The starting design was an 83-residue minibinder that lay along its target using mainly its second and third helices. That target was RayT, a REP element-mobilizing transposase from Tenacibaculum, or possibly one domain of it. The structures and binding outcomes described here are computational estimates, and none has been measured.

Target sequence: MNETKLVKKSKSVYHFVLVTKSWGNQIPLNWQHIIIAEALNYCVVKEGLIIKGYWLKEKRLYLIIESIPSKLNYVLNVFAKQILKEIHEYNKLNNEFLASDMNSIIFNELFYKFPLYNQYIIKLITGKKVMFPYYNPHLVRLKDEINNYNYCSAIDYSGAIGPVIVQTN

Starting binder sequence: VSKEKLSKILQQLKDQAKEKMPEEDFAEIEEMMQMPYSILDAADDEDDDDDVDDDDYEQLLELAAEDIDEIEEEIGEQLGKYQ

Structure prediction before any mutation:
């Protein structure tokens, strides 16, 4: 009897906070947002990345994605390579950054990666209601900030179209 | 601001919250503390190599300080519930 099984690859959901390294200091914030959003969309379109939620702030990108575990690092490196390409096009006079290669971890040259544990942020950027039995000023401020941000998946969960392709279901 | 100072403040806030709050409220505070702890750990790793960019180190400390300030504010608001 053949013991070979079909192995179903299951997707996992990852909750990250990506913190931009000093490369961001050289680029105006509005261009950083465009570059990052376009790189995310490149990964969605070309690599099938599923984005469940995001919130792109000044130095932090809150990111909730689905990926097969064995493909996660590859997709993150594609994301980083696309950012580097667009930085190069932005600053073509002085971009010596790239040259090389590549064997190793391009993503870690652009970002620190931390787990996102904050359940209020997770819920708010994935369209879930956050309810307290009492008034919480911190939560009210967080909701207001998220709901007024241009680069946040809360836009997509409210039924509008944001700048990044999000899978709301 | 230094990493050692921020770590000390964070530990003091943790001890204060643990002593004065019910477990469910403290669990929320402890969840918020995970991010600044992780940032400070990353700052330590960057200090092991002279190739580490000083701007990155300062940015990490500034981010941790922002998170610690938010935690301190939340602790004060939650402790106000028990007066």
């Amino acid at each position: 009897m053949n013991e070979t099984k079909l192995v179903k690859k299951s997707k996992s959901v990852y909750h990250f906070v990506l913190v931009t390294k000093s490369w961001g200091n050289q680029i105006p914030l509005n261009w950083q947002h465009i570059i990052i959003a376009e790189a995310l969309n490149y990964c969605v379109v070309k690599e099938g990345l599923i984005i469940k939620g995001y919130w792109l702030k000044e130095k932090r990108l809150y990111l909730i994605i689905e990926s097969i575990p064995s493909k996660l690092n590859y997709v993150l490196n594609v994301f980083a390579k696309q950012i580097l390409k667009e930085i190069h096009e932005y600053n073509k006079l002085n971009n010596e950054f790239l040259a090389s290669d590549m064997n190793s971890i391009i993503f870690n040259e652009l970002f620190y990666k931390f787990p996102l544990y904050n359940q209020y942020i997770i819920k708010l950027i994935t369209g879930k209601k956050v309810m307290f039995p009492y008034y919480n000023p911190h939560l009210v401020r967080l909701k207001d900030e998220i709901n007024n941000y241009n680069y946040c998946s809360a836009i997509d969960y409210s039924g509008a179209i944001g700048p990044v392709i999000v899978q709301t279901n | 601001v230094s990493k050692e100072k921020l770590s000390k403040i964070l530990q003091q806030l943790k001890d204060q919250a643990k002593e004065k709050m019910p477990e469910e409220d403290f669990a929320e505070i402890e969840e918020m503390m995970q991010m600044p702890y992780s940032i400070l750990d990353a700052a330590d790793d960057e200090d092991d190599d002279d190739d580490v960019d000083d701007d990155d180190y300062e940015q990490l400390l500034e981010l941790a300080a922002e998170d610690i300030d938010e935690i301190e504010e939340e602790i004060g608001e939650q402790l106000g519930k028990y007066q």

On the binder's helix 2, Met35, Ser38, Ile39 and Ala42 gathered around the target's Phe114, while Glu31 rested on target Tyr117 and Glu28 hydrogen-bonded to target Tyr120. On helix 3, Asp56 and Leu60 met target Tyr112, Glu66 and Asp67 formed salt bridges with target Arg60, and Glu73 paired with target Arg141. Each mutant was built on the baseline, meaning the best design so far, and substitutions always refer to the binder.

Judged against the baseline, E31H was predicted to confer diminished binding. The histidine lay against target Tyr117 just as the glutamate had, so the contacts did not explain the drop. Glu31 stayed.

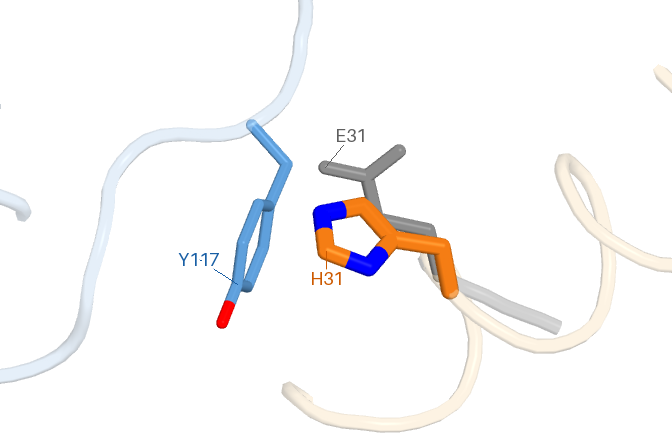
E31H beside target Tyr117, with the old binder laid onto the new pose, the old side chain in gray, the new in orange and target residues in blue. Each close-up shows one of several predicted models, with close polar atoms joined by dashes; the text follows the consensus of the predictions, so the two can differ.

For mutant E73Q, predicted affinity was higher than the baseline's. A salt bridge with target Arg141 gave way to a glancing contact, and packing against target Arg60 and Tyr134 was lost elsewhere. Nothing in these changes accounted for the gain, though an exposed salt bridge can be worth little when water solvates both partners well. E73Q was carried forward.

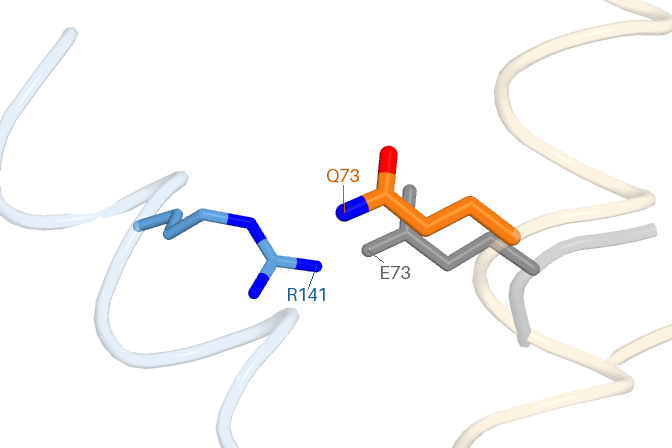
E73Q shown with target Arg141.

Computed against the baseline, D25Q came out positive for binding. The aspartate on helix 2 had made no lasting contact, whereas glutamine packed against target Tyr134, probably because a longer, neutral side chain could reach the ring and lie on it. The binder's Leu63 also regained target Arg60, and its Glu74 settled on target Pro137. This mutant became the baseline.

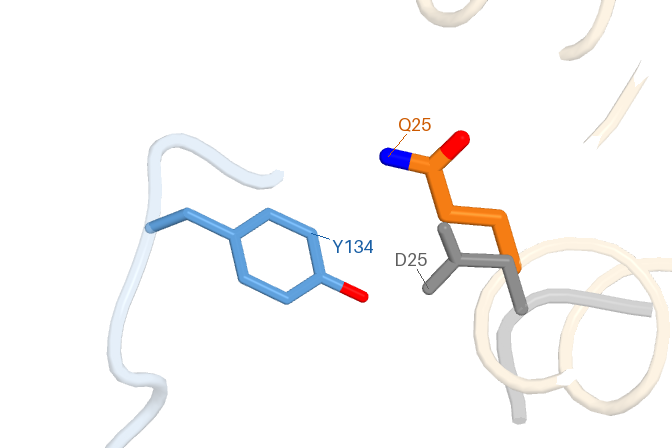
D25Q shown with target Tyr134.

E31Y was predicted to bind far more weakly than the baseline. Glu31 had by now come to rest on target Asn118 and Gln119. Tyrosine kept both, packed on Tyr117, and hydrogen-bonded to Gln119 and the Tyr117 backbone. However, the binder lost contacts with target Tyr120, Asn25 and Pro137, suggesting that the ring was accommodated at the expense of the wider fit.

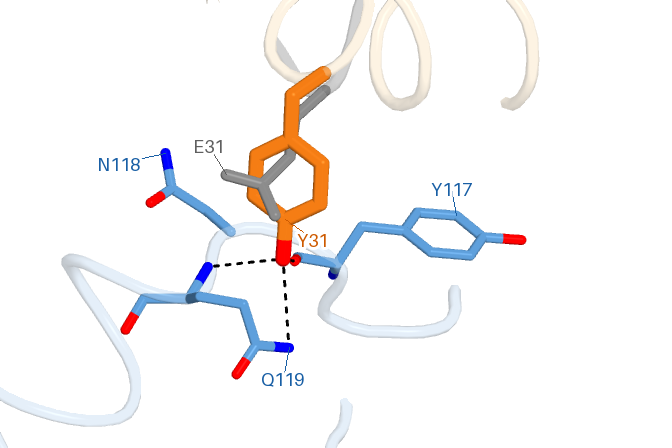
E31Y among target Tyr117, Asn118 and Gln119.

The double mutant D56E and L60K had a much lower predicted affinity than the baseline, and could not be placed reliably on the target. Asp56 had hydrogen-bonded to the side chain and backbone of target Ser22, and Leu60 had nestled against target Tyr112 and Phe114. Lengthening the acid may have spoiled its bonding geometry, or lysine may have put a charge on an aromatic patch, but the pairing left the cause unresolved.

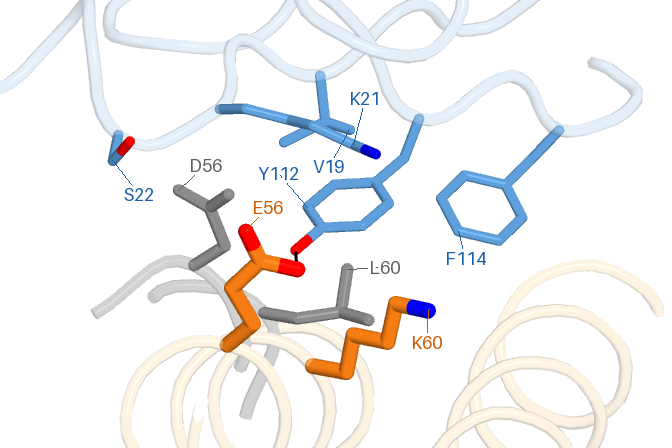
D56E and L60K with target Val19, Lys21, Ser22, Tyr112 and Phe114.

The computed outcome for E31R was strongly negative relative to the baseline. Where glutamate had packed on target Asn118 and Gln119, arginine only grazed Tyr117 and Gln119. Some contacts formed elsewhere, but the binder's Glu28 let go of target Tyr120 and Asn136, and its Met32 left target His138. Histidine, tyrosine and arginine all removed the negative charge and added bulk, so either property might have mattered.

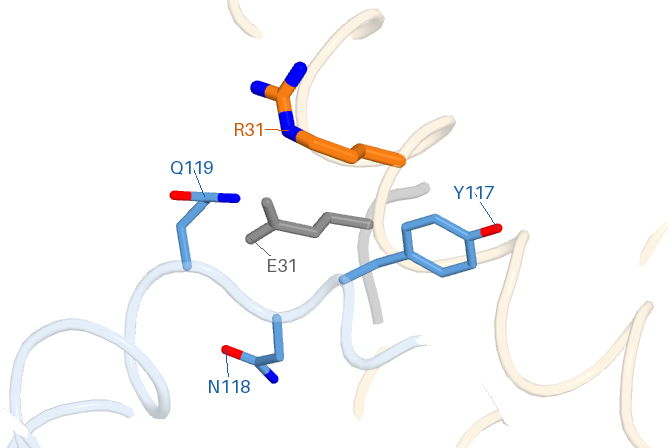
E31R with target Tyr117, Asn118 and Gln119.

Judged against the baseline, E31D with L63K was predicted to confer greatly diminished binding, and no dependable pose emerged. Leu63 had packed against target Val19, Lys59 and Arg60, so a lysine there plausibly met charge repulsion. The shorter acid at position 31 might also have fallen short of its partners, and neither substitution could be blamed alone.

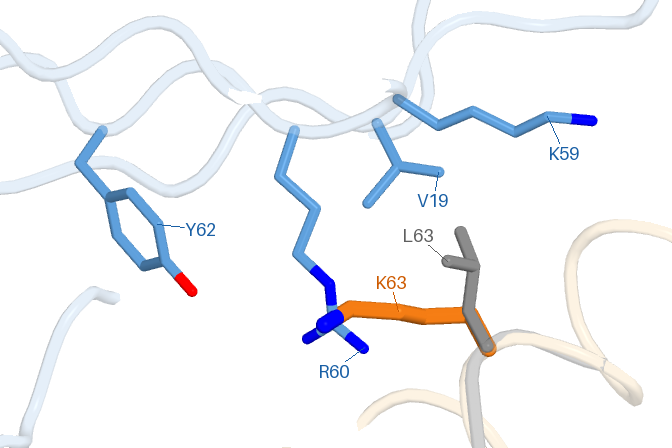
L63K near target Val19, Lys59, Arg60 and Tyr62, with the mutant laid onto the earlier design's pose.

For E28Q, predicted affinity fell below the baseline's. Glutamine still packed on target Tyr120 and bonded to Asn136, but it dropped the hydrogen bond to Tyr120, and helix 3 lost packing on target Arg60 and Pro137. A carboxylate was probably the better acceptor for the tyrosine's hydroxyl.

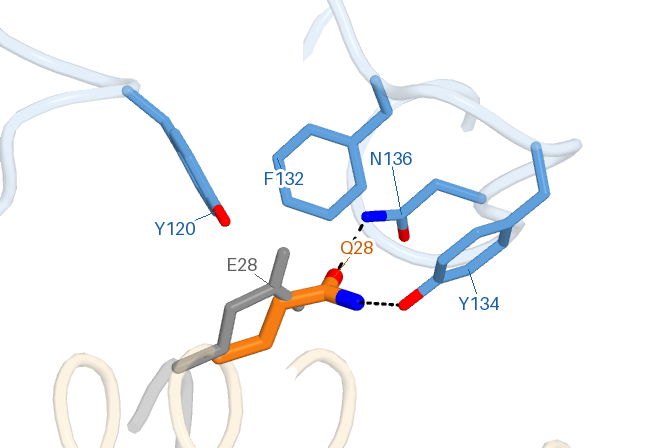
E28Q with target Tyr120, Phe132, Tyr134 and Asn136.

Computed against the baseline, Q73W was strongly negative for binding. Glutamine had only brushed target Arg141, and tryptophan found no stable partner at all. The binder shifted, losing helix 2 contacts with target Asn118, Tyr120 and Asn136. This position apparently suited a modest neutral side chain but not a large ring.

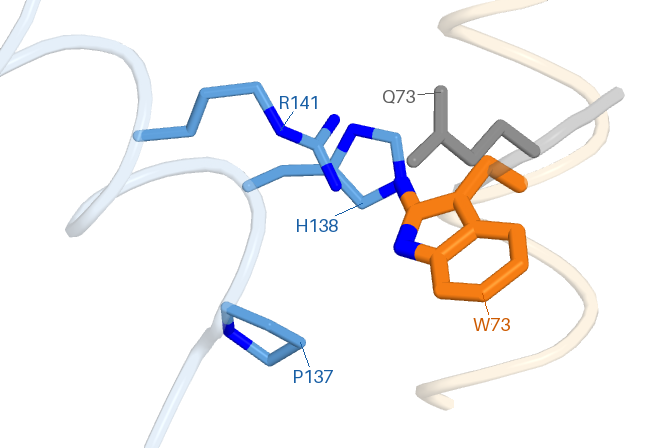
Q73W near target Pro137, His138 and Arg141.

Together, E28I and E74R were predicted to weaken binding greatly compared with the baseline. Isoleucine could not make Glu28's hydrogen bonds and scarcely reached target Tyr120. Arginine gave up Glu74's hold on target Pro137, His138 and Arg141, perhaps repelled by the last of these. The binder's distant Asp56 also lost contacts, and either substitution could have driven the decline.

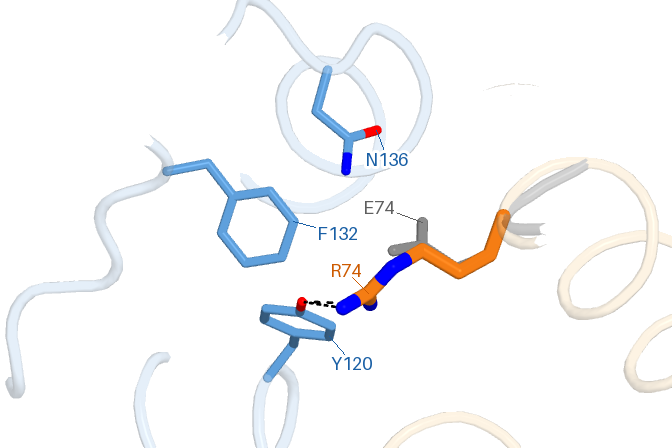
E74R with target Tyr120, Phe132 and Asn136, the old binder laid onto the new pose.

Mutant Y57F had a lower predicted affinity than the baseline. Both rings merely skimmed target Tyr112, although the binder's Ser38 lost its packing on target Phe114. The hydroxyl may have helped position the binder's helices, but direct contacts offered little explanation.

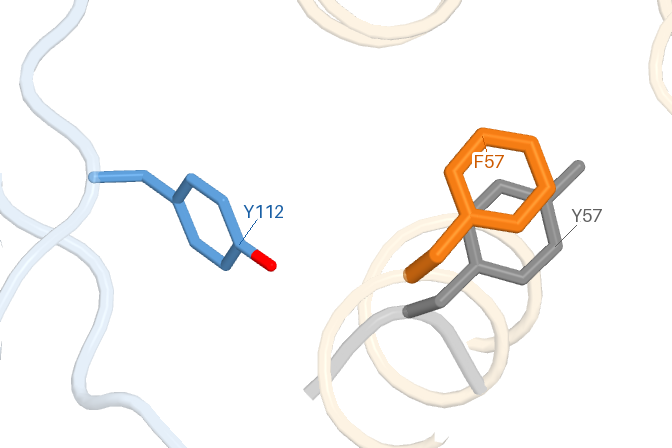
Y57F beside target Tyr112.

The computed outcome for L63E was positive against the baseline. Glutamate gave up leucine's packing on target Val19 and Arg60, kept the contact with Lys59 and the backbone hydrogen bond to Arg60, and added a salt bridge to that arginine. The binder's Met35 also reached target Arg60, and its Gln59 bonded to the backbone of target Lys21. An acid seemed to complement this basic patch, consistent with the earlier mutant carrying lysine here. L63E joined the baseline.

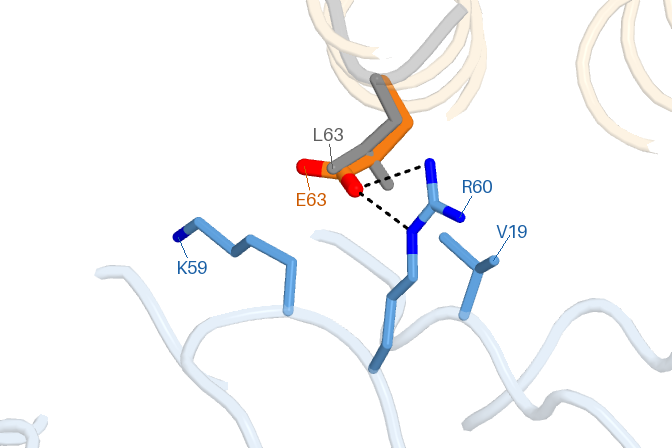
L63E with target Val19, Lys59 and Arg60.

Judged against the baseline, A42R with Q78L was predicted to confer improved binding. Alanine had touched only target Phe114, while arginine also packed on Tyr112 and hydrogen-bonded to the Lys113 backbone, a natural use of its long stem and polar tip. Leu78 covered target Pro137, where glutamine had made no lasting contact, and the binder's Gln73 settled onto target Arg141. The credit could not be divided, and both substitutions were carried forward.

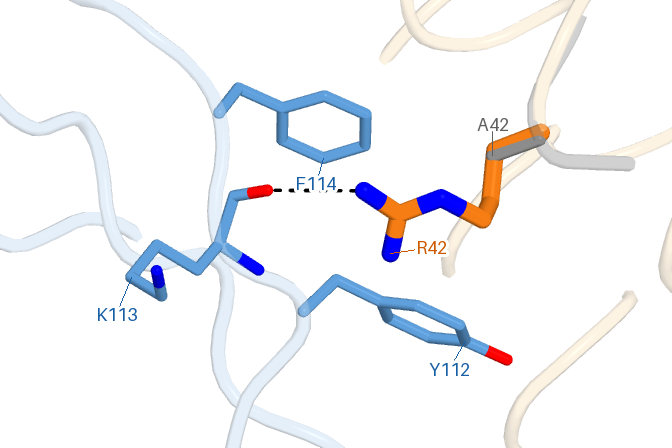
A42R with target Tyr112, Lys113 and Phe114.

For E24Q, predicted affinity was similar to the baseline's. Acid and amide alike only grazed target Tyr134, so charge at this fringe position seemed to matter little. Glu24 was retained.

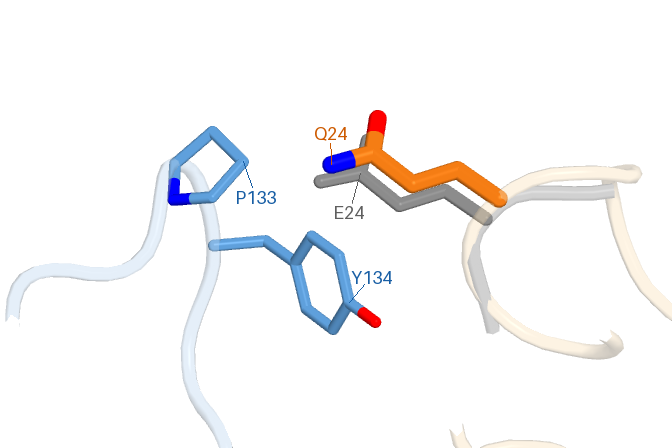
E24Q near target Pro133 and Tyr134.

Computed against the baseline, E28D with V52I was essentially flat for binding. Aspartate preserved the hydrogen bond to target Tyr120 and also engaged Tyr134, consistent with a preference for an acid here. Ile52 lost valine's faint touch on target Tyr112, while helix 3 gained a contact with target Tyr134 but lost packing on Pro137 and Arg141. Opposing effects may have cancelled, and neither substitution was kept.

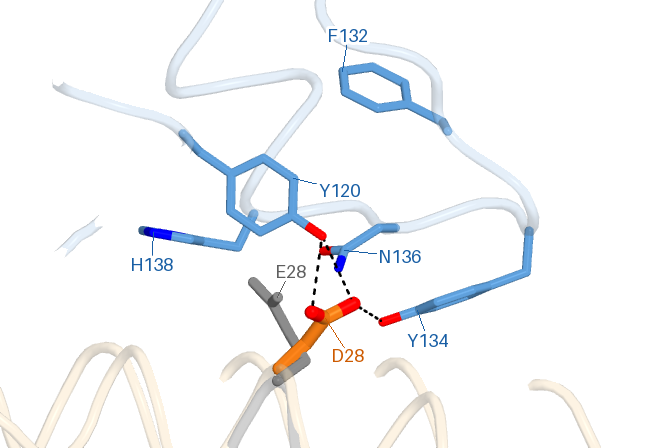
E28D with target Tyr120, Phe132, Tyr134, Asn136 and His138.

E74Q was predicted to leave binding about where the baseline had it. Glutamine surrendered the salt bridge to target Arg141 and the packing on Pro137, but held on to His138 and bonded to Asn136. The binder's Glu70 took over the pairing with Arg141, which may have compensated. The baseline was unchanged.

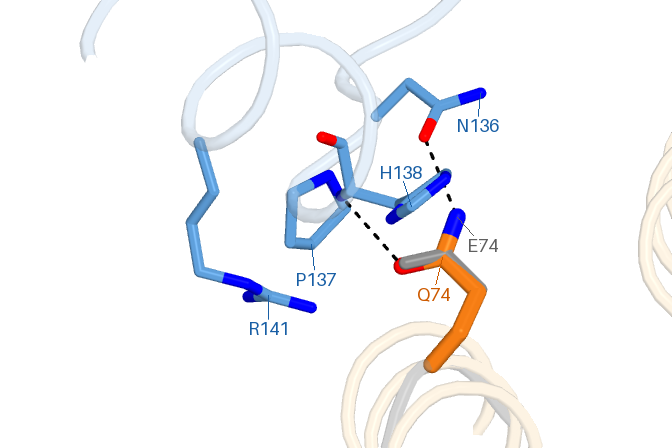
E74Q with target Asn136, Pro137, His138 and Arg141.

Mutant E70Y had a far lower predicted affinity than the baseline and yielded no trustworthy pose. Glu70 had hydrogen-bonded to target His138. Crowding by the ring was one possible cause, and loss of the carboxylate was another.

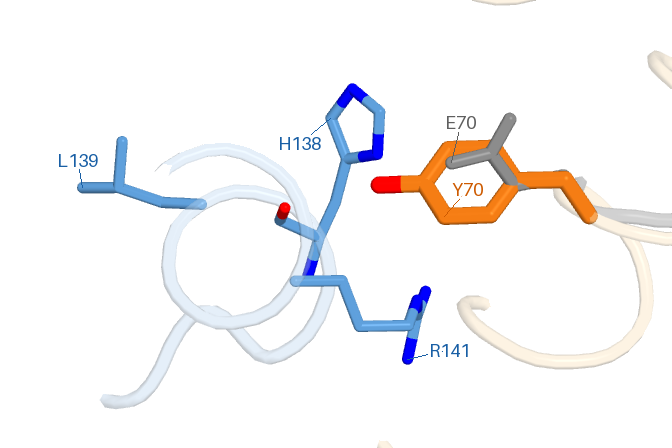
E70Y near target His138, Leu139 and Arg141, with the mutant laid onto the earlier design's pose.

The computed outcome for E70A was strongly negative against the baseline, again without a reliable pose. Alanine could hardly have crowded the site, but it could not bond to target His138. The likelier explanation for both substitutions was therefore the missing glutamate, and Glu70 stayed.

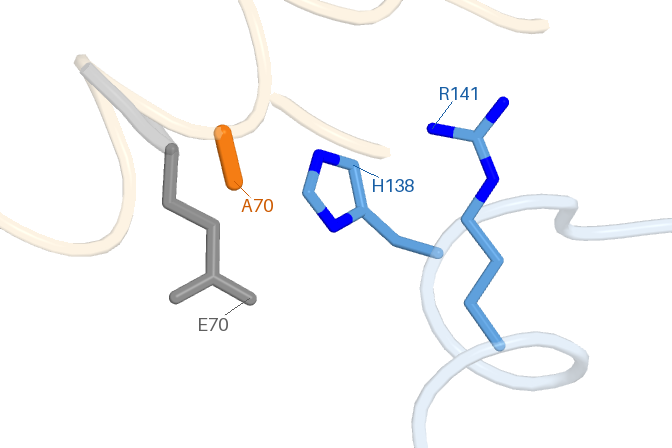
E70A with target His138 and Arg141.

The best design overall carried D25Q, A42R, L63E, E73Q and Q78L. It was predicted to bind far better than the starting design, with a confidently modelled interface.

Final binder sequence: VSKEKLSKILQQLKDQAKEKMPEEQFAEIEEMMQMPYSILDRADDEDDDDDVDDDDYEQLLEEAAEDIDEIEQEIGELLGKYQ

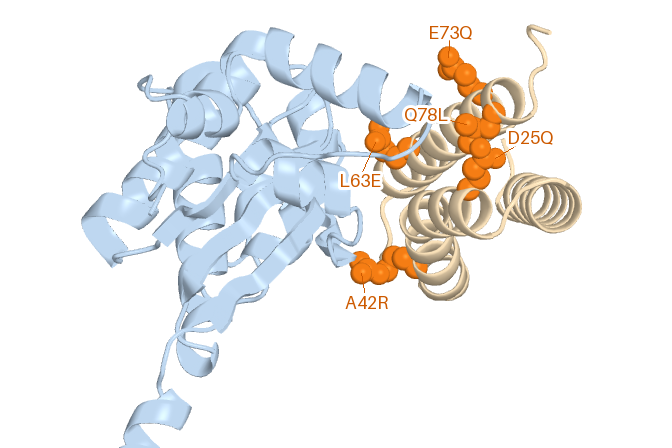
The whole final complex, with the target in pale blue, the binder in pale orange and side chains that differ from the start as orange spheres.

The predictions favored a binder that covered the target's aromatic and proline surfaces and offered acids to the polar groups around them. Binder Met35, Ile39 and Leu60 supplied nonpolar packing on target Phe114, and Gln25 reached target Tyr134. Arg42 and Leu78, favored as a pair, extended coverage to target Tyr112 and Pro137. Binder Glu63 and Asp67 met target Arg60, Glu70 bonded to target His138, an acid at position 28 bonded to target Tyr120, and Asp56 held target Ser22. Binder position 31 did best as glutamate and position 73 as glutamine, position 57 preferred tyrosine to phenylalanine, and positions 24 and 74 accepted acid or amide.

The predictions argued against replacing binder Glu70 and against large rings at positions 31 or 73. They also disfavored arginine at position 31 and, on the weaker evidence of double mutants, positive charges at positions 60, 63 and 74. Extra contacts at one residue were no guarantee of better predicted binding when the rest of the interface loosened.